# Working through a nanobody interface with a phage protein

Target, a phage protein or one domain of it: MEKSQFEELKNGVQEIIDLMVAKDTKAANNKLLEVSEKLDEFLDHTDEDDDLIEISKYQVLINQLFQKINPEEEGE

Starting binder, a nanobody (VHH): QVQLQESGGGLVQAGGSLRLSCTTSGFTSSSIVISWFRQAPGEEREFVGAIRVGRGTTDYADSVKGRFTISRDNAKNTFYLQMNSLKTEDTAVYYCAKRAPGMIGYRVSDMAYWGQGTQVTVSS

Co-folded model of the target and the binder:
């Protein structure tokens, strides 16, 4: 997996965070889904161990952002 | 927005066949992964199988291998579960599901999007 592809993921994550800071939750969620689809595509097309390790870090981060944008409601 | 809808459930005699459909929307990528689950009366949801469009692979639970086949309609965002040689043990509500962003497993807890379910009843 090339360095430019990981830079694309990094920039996508930064955009999600910027939208969350701006409190544009709908746009943040849409961008998160877009980045998630790109991440799935990278996972489908790589078998290199170093790339899989880096992808796993983005998988964790993307899931954490998903949970923050879409929190479970308890007692509200 | 991500949406999933199952159809094609019904009553069928043991040994028979049935094809379920899952219509999807809200996806923009060809790297979609769709999973099928089922829930029998009094039981927890269990994995049936999954299709990974990007890798062109399918996975199945041992209990349905050789009898069930998952496929995709190339012209539409529709996925099929073909069920052959049905047994009374296959009686359940069948669901299609999509994983939460960043998840890679096939556990119920890995799914964020579910259809409403379709009932399959296999009579002896």
């Amino acid at each position: 997996m090339e360095k430019s592809q990981f830079e694309e993921l990094k920039n996508g994550v930064q955009e999600i965070i910027d939208l969350m800071v701006a409190k544009d939750t709908k746009a943040a969620n849409n961008k998160l889904l877009e980045v998630s689809e790109k991440l799935d595509e990278f996972l489908d097309h790589t078998d290199e161990d170093d790339d899989l390790i880096e992808i796993s870090k983005y998988q964790v981060l993307i899931n954490q952002l998903f949970q923050k944008i879409n929190p479970e409601e308890e007692g509200e | 927005q991500v949406q999933l809808q199952e159809s094609g459930g019904g009553l069928v005699q043991a040994g028979g066949s049935l094809r379920l459909s899952c219509t999807t929307s809200g996806f923009t990528s060809s790297s979609i992964v769709i999973s099928w689950f089922r829930q029998a009366p009094g039981e927890e949801r269990e994995f049936v199988g999954a299709i990974r469009v990007g890798r062109g692979t399918t996975d199945y639970a041992d209990s349905v291998k050789g009898r069930f086949t998952i496929s995709r309609d190339n012209a539409k965002n529709t996925f099929y579960l073909q069920m052959n040689s049905l047994k009374t043990e296959d009686t359940a509500v069948y669901y299609c599901a999509k994983r939460a962003p960043g998840m890679i497993g096939y556990r119920v807890s890995d799914m964020a999007y579910w259809g409403q379910g379709t009932q399959v009843t296999v009579s002896s």

The site on the target is mostly helical. It offers hydrophobic side chains (L32, L33, L43, I62, F66), polar ones (S36, Q59, N63) and an acidic stretch (E37, D40, E41, D44). The binder's CDR1 and CDR2 loops face the acidic stretch, while CDR3 lies against target N63 and F66. Numbering is sequential along each chain and follows no antibody scheme.

All structures and outcomes here are computed predictions, untested by experiment. Each trial starts from the best design so far.

## The CDR2 turn and the middle of CDR3

Problem: Binder R55 forms a salt bridge with target D47, rests against D44 and hydrogen-bonds to the backbone of L43 and T46. If we make R55Y, do we lose predicted affinity?

Solution: Yes, predicted affinity falls, and R55 stays. The variant cannot be placed reliably on the target, so its contacts are unknown. Tyrosine lacks the positive charge and multiple hydrogen-bond donors that probably suit arginine to these carboxylates and backbone carbonyls.

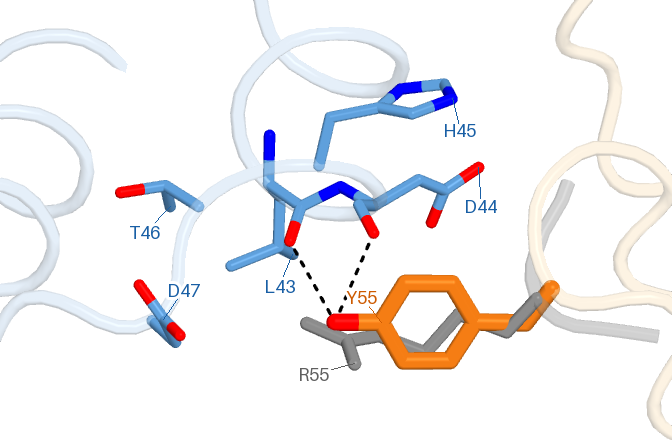
R55Y beside target L43, D44, T46 and D47, with the old side chain in gray, the new one in orange and target residues in blue. Here and below, any dashes link polar atoms that lie close in one sampled model; the discussion ignores those that don't recur across predictions.

Problem: Binder M103 lies against target N63, and binder I104 grazes target L43 and Q59. Say we engineer in M103L and I104T together. Gain, loss, or no real change in predicted binding?

Solution: A predicted gain, and both changes are carried forward. L103 still meets target N63, while T104 only brushes Q59. Leucine is less flexible than methionine and threonine more polar than isoleucine, but this trial cannot assign the benefit to either.

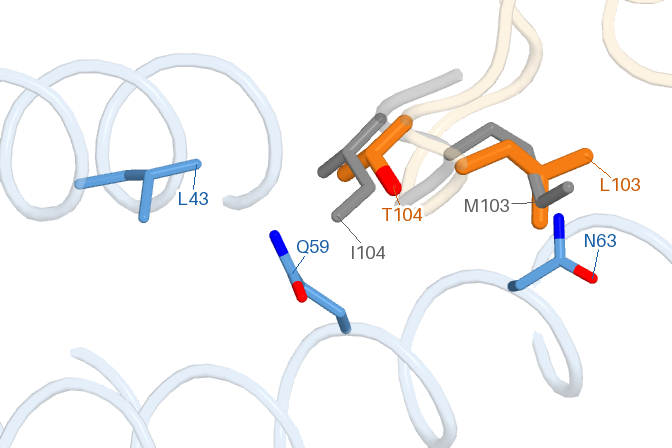
M103L and I104T with target L43, Q59 and N63.

Problem: Binder G54 lightly touches target D44. True or false: G54N weakens predicted binding.

Solution: True, it is predicted to become weaker, so G54 stays. N54 grazes target E41, and binder R52 gains packing against target D44. Glycine allows backbone shapes that are harder for other residues, and this turn may depend on that freedom.

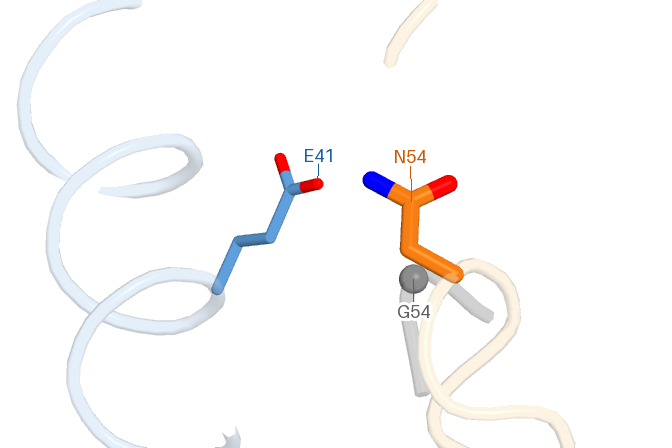
G54N near target E41, with the old binder laid onto the new pose.

## In and around CDR1 and CDR2

Problem: Binder V33 has no lasting contact with the target. Is V33T positive, negative, or null for predicted affinity?

Solution: Positive, most likely, and T33 joins the best design so far. It makes no lasting contact either, so the contacts do not explain the result. Threonine keeps valine's branched shape and adds a hydroxyl, which might help support the neighbouring loops.

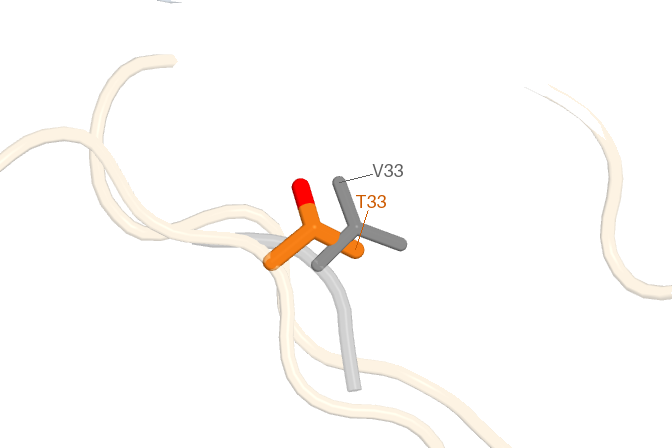
V33T, with no target residue near enough to draw.

Problem: Binder G54 now skims target D44 and H45. What is the predicted binding consequence of G54H?

Solution: Greatly reduced binding is predicted, and the change is dropped. H54 presses against target D44 and H45, and binder F27 gains contact with target E37, but binder Y113 loses its packing on target F66. As with asparagine, a side chain here may distort the turn, in this case shifting how the whole binder sits.

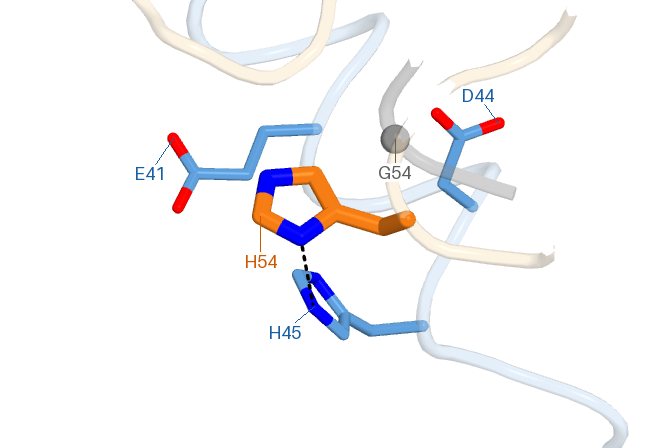
G54H with target E41, D44 and H45.

## Along CDR3, with a return to CDR2

Problem: Binder R107 makes no persistent target contact. If R107K were the only difference from the best design so far, would predicted binding remain the same?

Solution: Yes, about the same, and R107 is retained. K107 also stays clear of the target. Elsewhere, binder S29 gains a hydrogen bond to target E41, and binder V2 loses contact with target L33. Exchanging positive side chains away from the interface probably matters little.

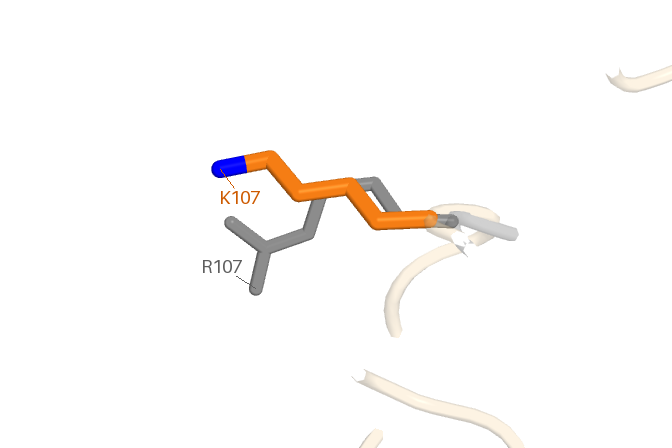
R107K, with no target residue within drawing distance.

Problem: Binder Y113 rests against target F66. If we make Y113V, do we lose predicted affinity?

Solution: Yes, predicted affinity falls sharply, so Y113 stays. V113 holds no steady contact, and binder V2 comes away from target L33. Valine is hydrophobic but is probably too short to replace an aromatic ring against the target's phenylalanine.

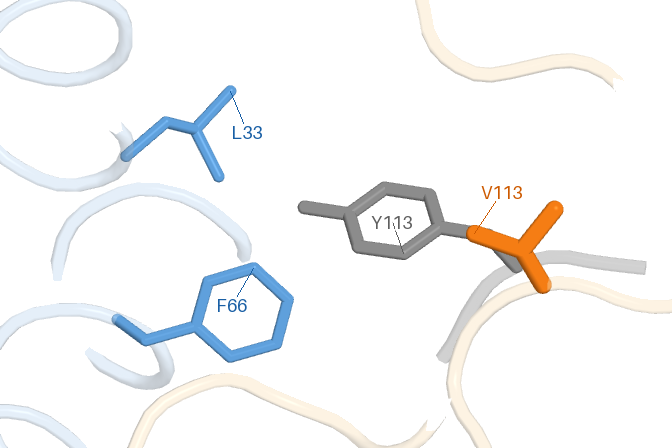
Y113V with target L33 and F66.

Problem: Binder G102 brushes target S36, Q59, I62 and N63, and binder L103 sits against that same N63. Say we introduce G102R and L103F. Gain, loss, or no real change in predicted binding?

Solution: A large predicted loss, and neither change is kept. No dependable bound arrangement emerges. Both changes add bulk where the loop runs close to the target, so crowding is plausible, though either or both could be responsible.

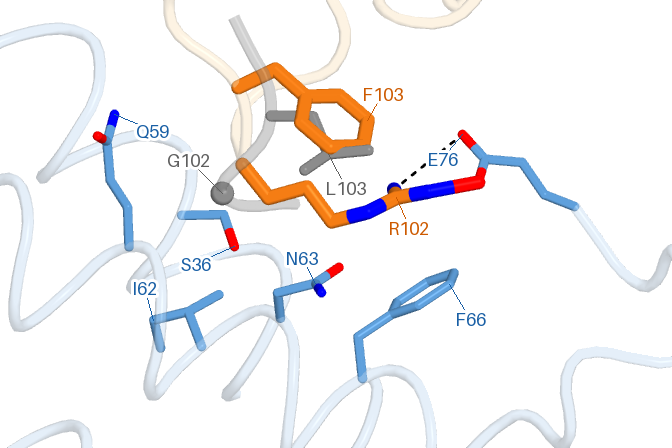
G102R and L103F with target S36, Q59, I62, N63 and F66.

Problem: Binder R55 now pairs with target D47, leans on D44 and hydrogen-bonds to the backbone of D44 and T46. Binder Y113 meets target F66. Is R55A with Y113N positive, negative, or null for predicted affinity?

Solution: Strongly negative, most likely, and both are discarded. The variant's position on the target is uncertain. It gives up a positive charge at the acidic stretch and a ring at the hydrophobic patch. Earlier single changes suggest that both matter, but their shares here cannot be separated.

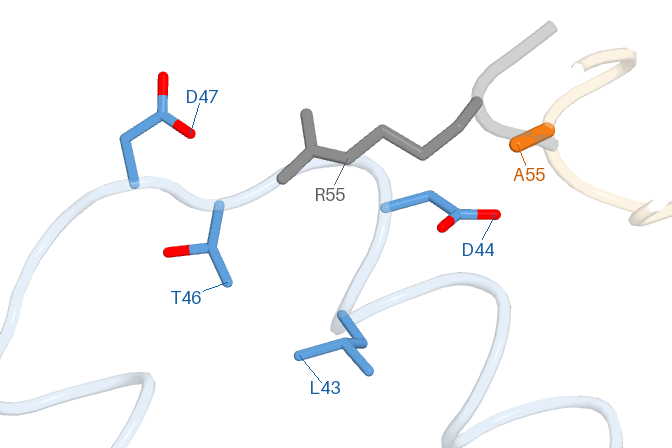
R55A with target L43, D44, T46 and D47.

Problem: Binder R99 has no stable contact with the target. How would you summarise the predicted consequence of R99N?

Solution: Enhanced binding is predicted, and N99 is carried forward. It has no stable target contact either, and binder R52 loses its salt bridge with target D44, so the contacts leave the gain unexplained. A smaller, neutral residue may help CDR3 settle into its bound shape.

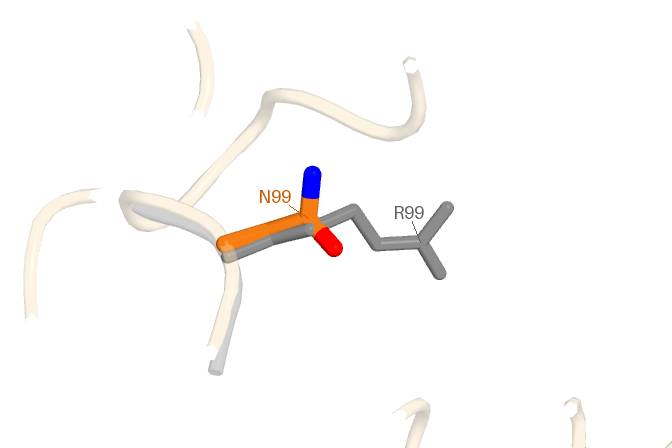
R99N, with no target residue close enough to show.

Problem: Binder S109 just reaches target E76, in a loop. With S109D as the only difference, would predicted binding remain the same?

Solution: Yes, roughly, and S109 stays. D109 has no steady target contact, while binder S29 gains a hydrogen bond to target E41. Aspartate might be repelled by the target's glutamate, but so faint a contact probably contributes little anyway.

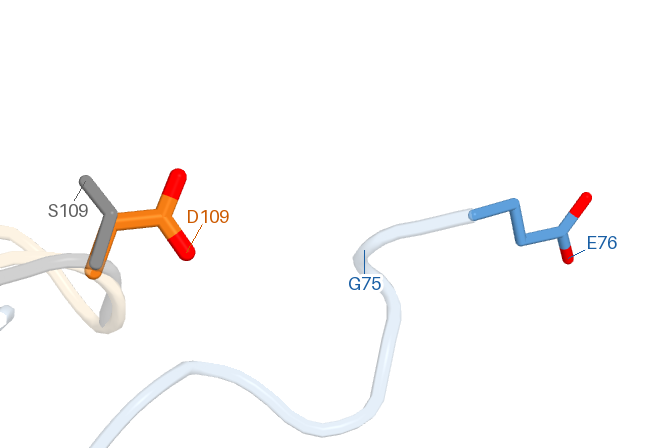
S109D with target G75 and E76.

Problem: Binder L103 lies against target N63. If L103M alone restores the starting residue, does predicted binding remain the same?

Solution: Yes, it is much the same, and L103 is retained. M103 meets target N63 too, so either medium-sized nonpolar side chain seems adequate. In this background, leucine alone does not account for the earlier paired gain.

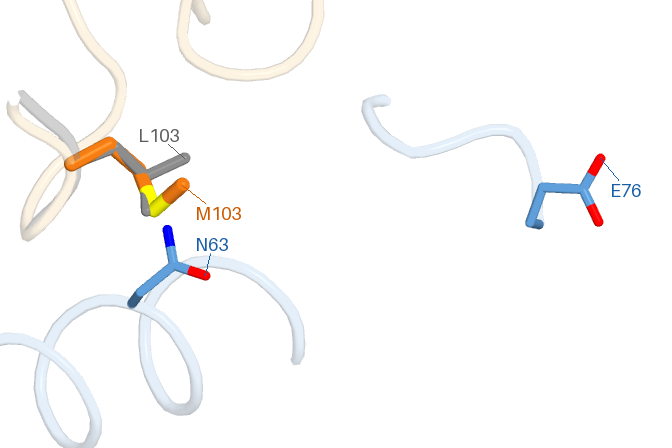
L103M with target N63 and E76.

Problem: Binder P101 nestles against target L32, S36 and F66, and its backbone hydrogen-bonds to target N63. If we make P101I, do we lose predicted affinity?

Solution: Yes, predicted affinity drops steeply, and P101 stays. The variant has no trustworthy placement. Because isoleucine is also nonpolar, the likely loss is proline's compact ring, which both fits this surface and restrains the backbone that makes the hydrogen bond.

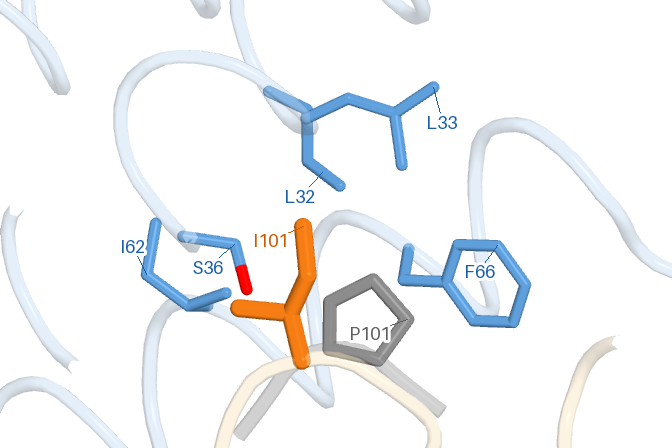
P101I laid onto the earlier design's pose, with target L32, L33, S36, I62 and F66.

Problem: Binder V108 does not consistently touch the target. Say we engineer in V108D. Gain, loss, or no real change in predicted binding?

Solution: No real change is predicted, so V108 stays. D108 makes no consistent contact either. Its charge can probably remain in water, which would explain why it is tolerated with so acidic a target.

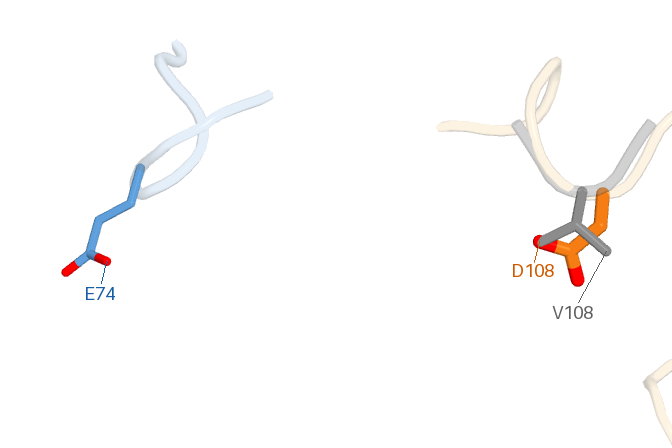
V108D with target E74.

Problem: Binder T104 grazes target L43 and Q59. Is the reversal T104I positive, negative, or null for predicted affinity?

Solution: Null, most likely, and T104 is retained. I104 sits more fully against target L43, but that hydrophobic contact appears to add little. Each half of the earlier paired change can thus be undone separately at no clear cost, and neither earns sole credit.

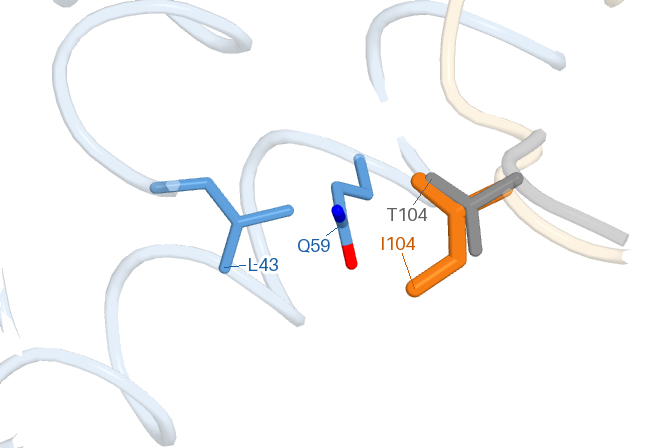
T104I with target L43 and Q59.

## Facing the acidic stretch

Problem: Binder S29 has no steady target contact in the best design so far. True or false: S29F weakens predicted binding.

Solution: False; predicted binding barely shifts, and S29 stays. F29 lies against target E37, but binder T28 loses its backbone and side-chain hydrogen bonds to that glutamate. The new packing may roughly offset the lost polar contacts.

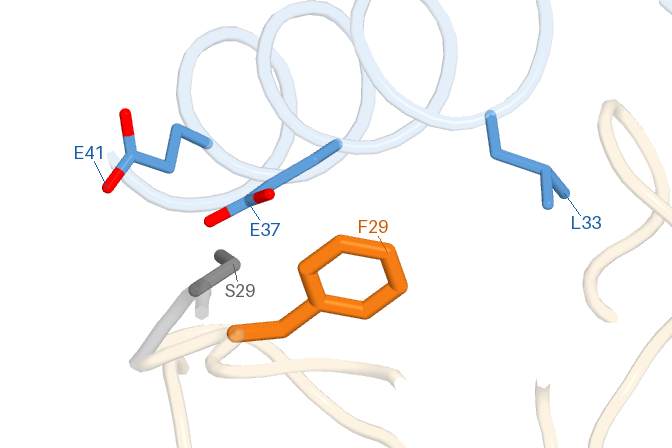
S29F with target L33, E37 and E41.

Problem: Binder F27 makes glancing contact with target E37. What is the predicted binding consequence of F27Y?

Solution: Essentially unaltered binding is predicted, so F27 stays. Y27 still only skims target E37, and binder S29 gains a hydrogen bond to target E41. The ring is preserved, and its added hydroxyl appears to find no useful target partner.

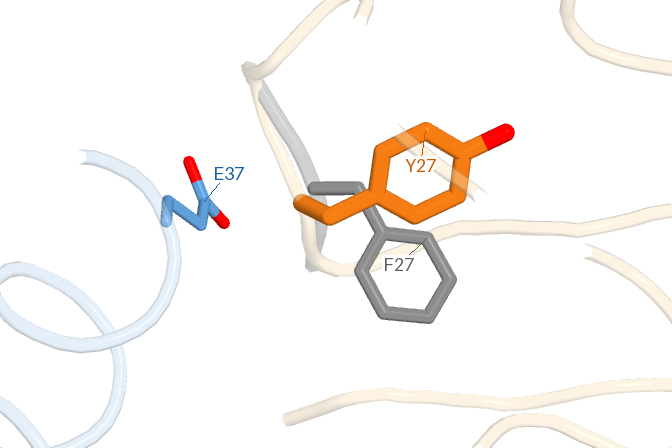
F27Y with target E37.

Problem: Binder G54 brushes target D44. If G54R were the only difference, would predicted binding remain the same?

Solution: No, it is predicted to decrease greatly, and G54 stays. R54 rests on target D44 without forming a salt bridge, and binder S31 loses its packing against target D40. Asparagine, histidine and arginine all fare worse here, suggesting that glycine's small size or backbone freedom matters more than a complementary charge.

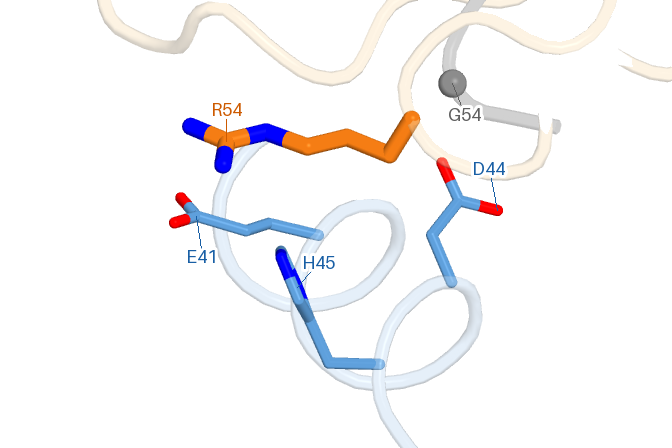
G54R with target E41, D44 and H45.

## The whole interface

The overall best design carries V33T, R99N, M103L and I104T. It is predicted to bind far better than the starting design, and its interface is modelled with confidence.

Final binder: QVQLQESGGGLVQAGGSLRLSCTTSGFTSSSITISWFRQAPGEEREFVGAIRVGRGTTDYADSVKGRFTISRDNAKNTFYLQMNSLKTEDTAVYYCAKNAPGLTGYRVSDMAYWGQGTQVTVSS

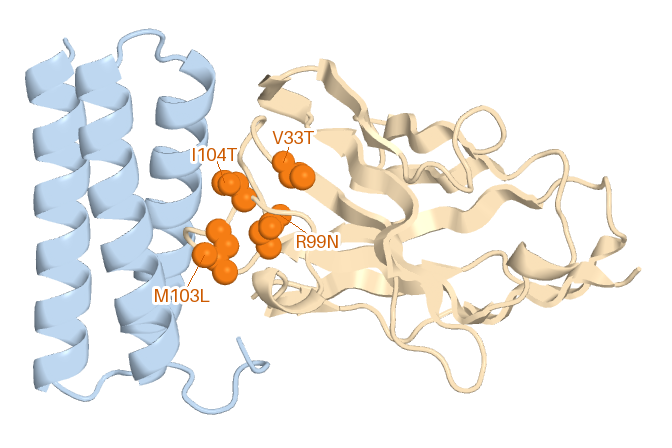
The final complex, with the target in pale blue, the binder in pale orange and the side chains that differ from the start as orange spheres.

At the target's hydrophobic patch, the predictions favor a compact CDR3 backed by an aromatic ring. Binder P101 fits against target L32, S36 and F66 and hydrogen-bonds through its backbone to N63. Binder A100, A112 and Y113 also gather around target F66, while framework V2 meets target L33. Binder position 103 accepts leucine or methionine against target N63.

Along the acidic stretch, they favor small hydrogen-bonding residues and a well-placed positive charge. Binder T28 bonds to target E37, and binder S31 lies against target D40 and E41 while bonding to D44. Binder R55, preceded by glycine, forms a salt bridge with target D44 in the final design and bonds to the backbone of L43. Away from direct contact, the predictions prefer binder T33 and N99, and are largely indifferent to the changes tried at 107 to 109.

They argue against replacing binder G54, R55, P101 or Y113, and against enlarging 102 and 103 together. Extra contact or positive charge alone does not ensure better predicted binding: the favored designs keep both the acidic stretch and the hydrophobic patch engaged.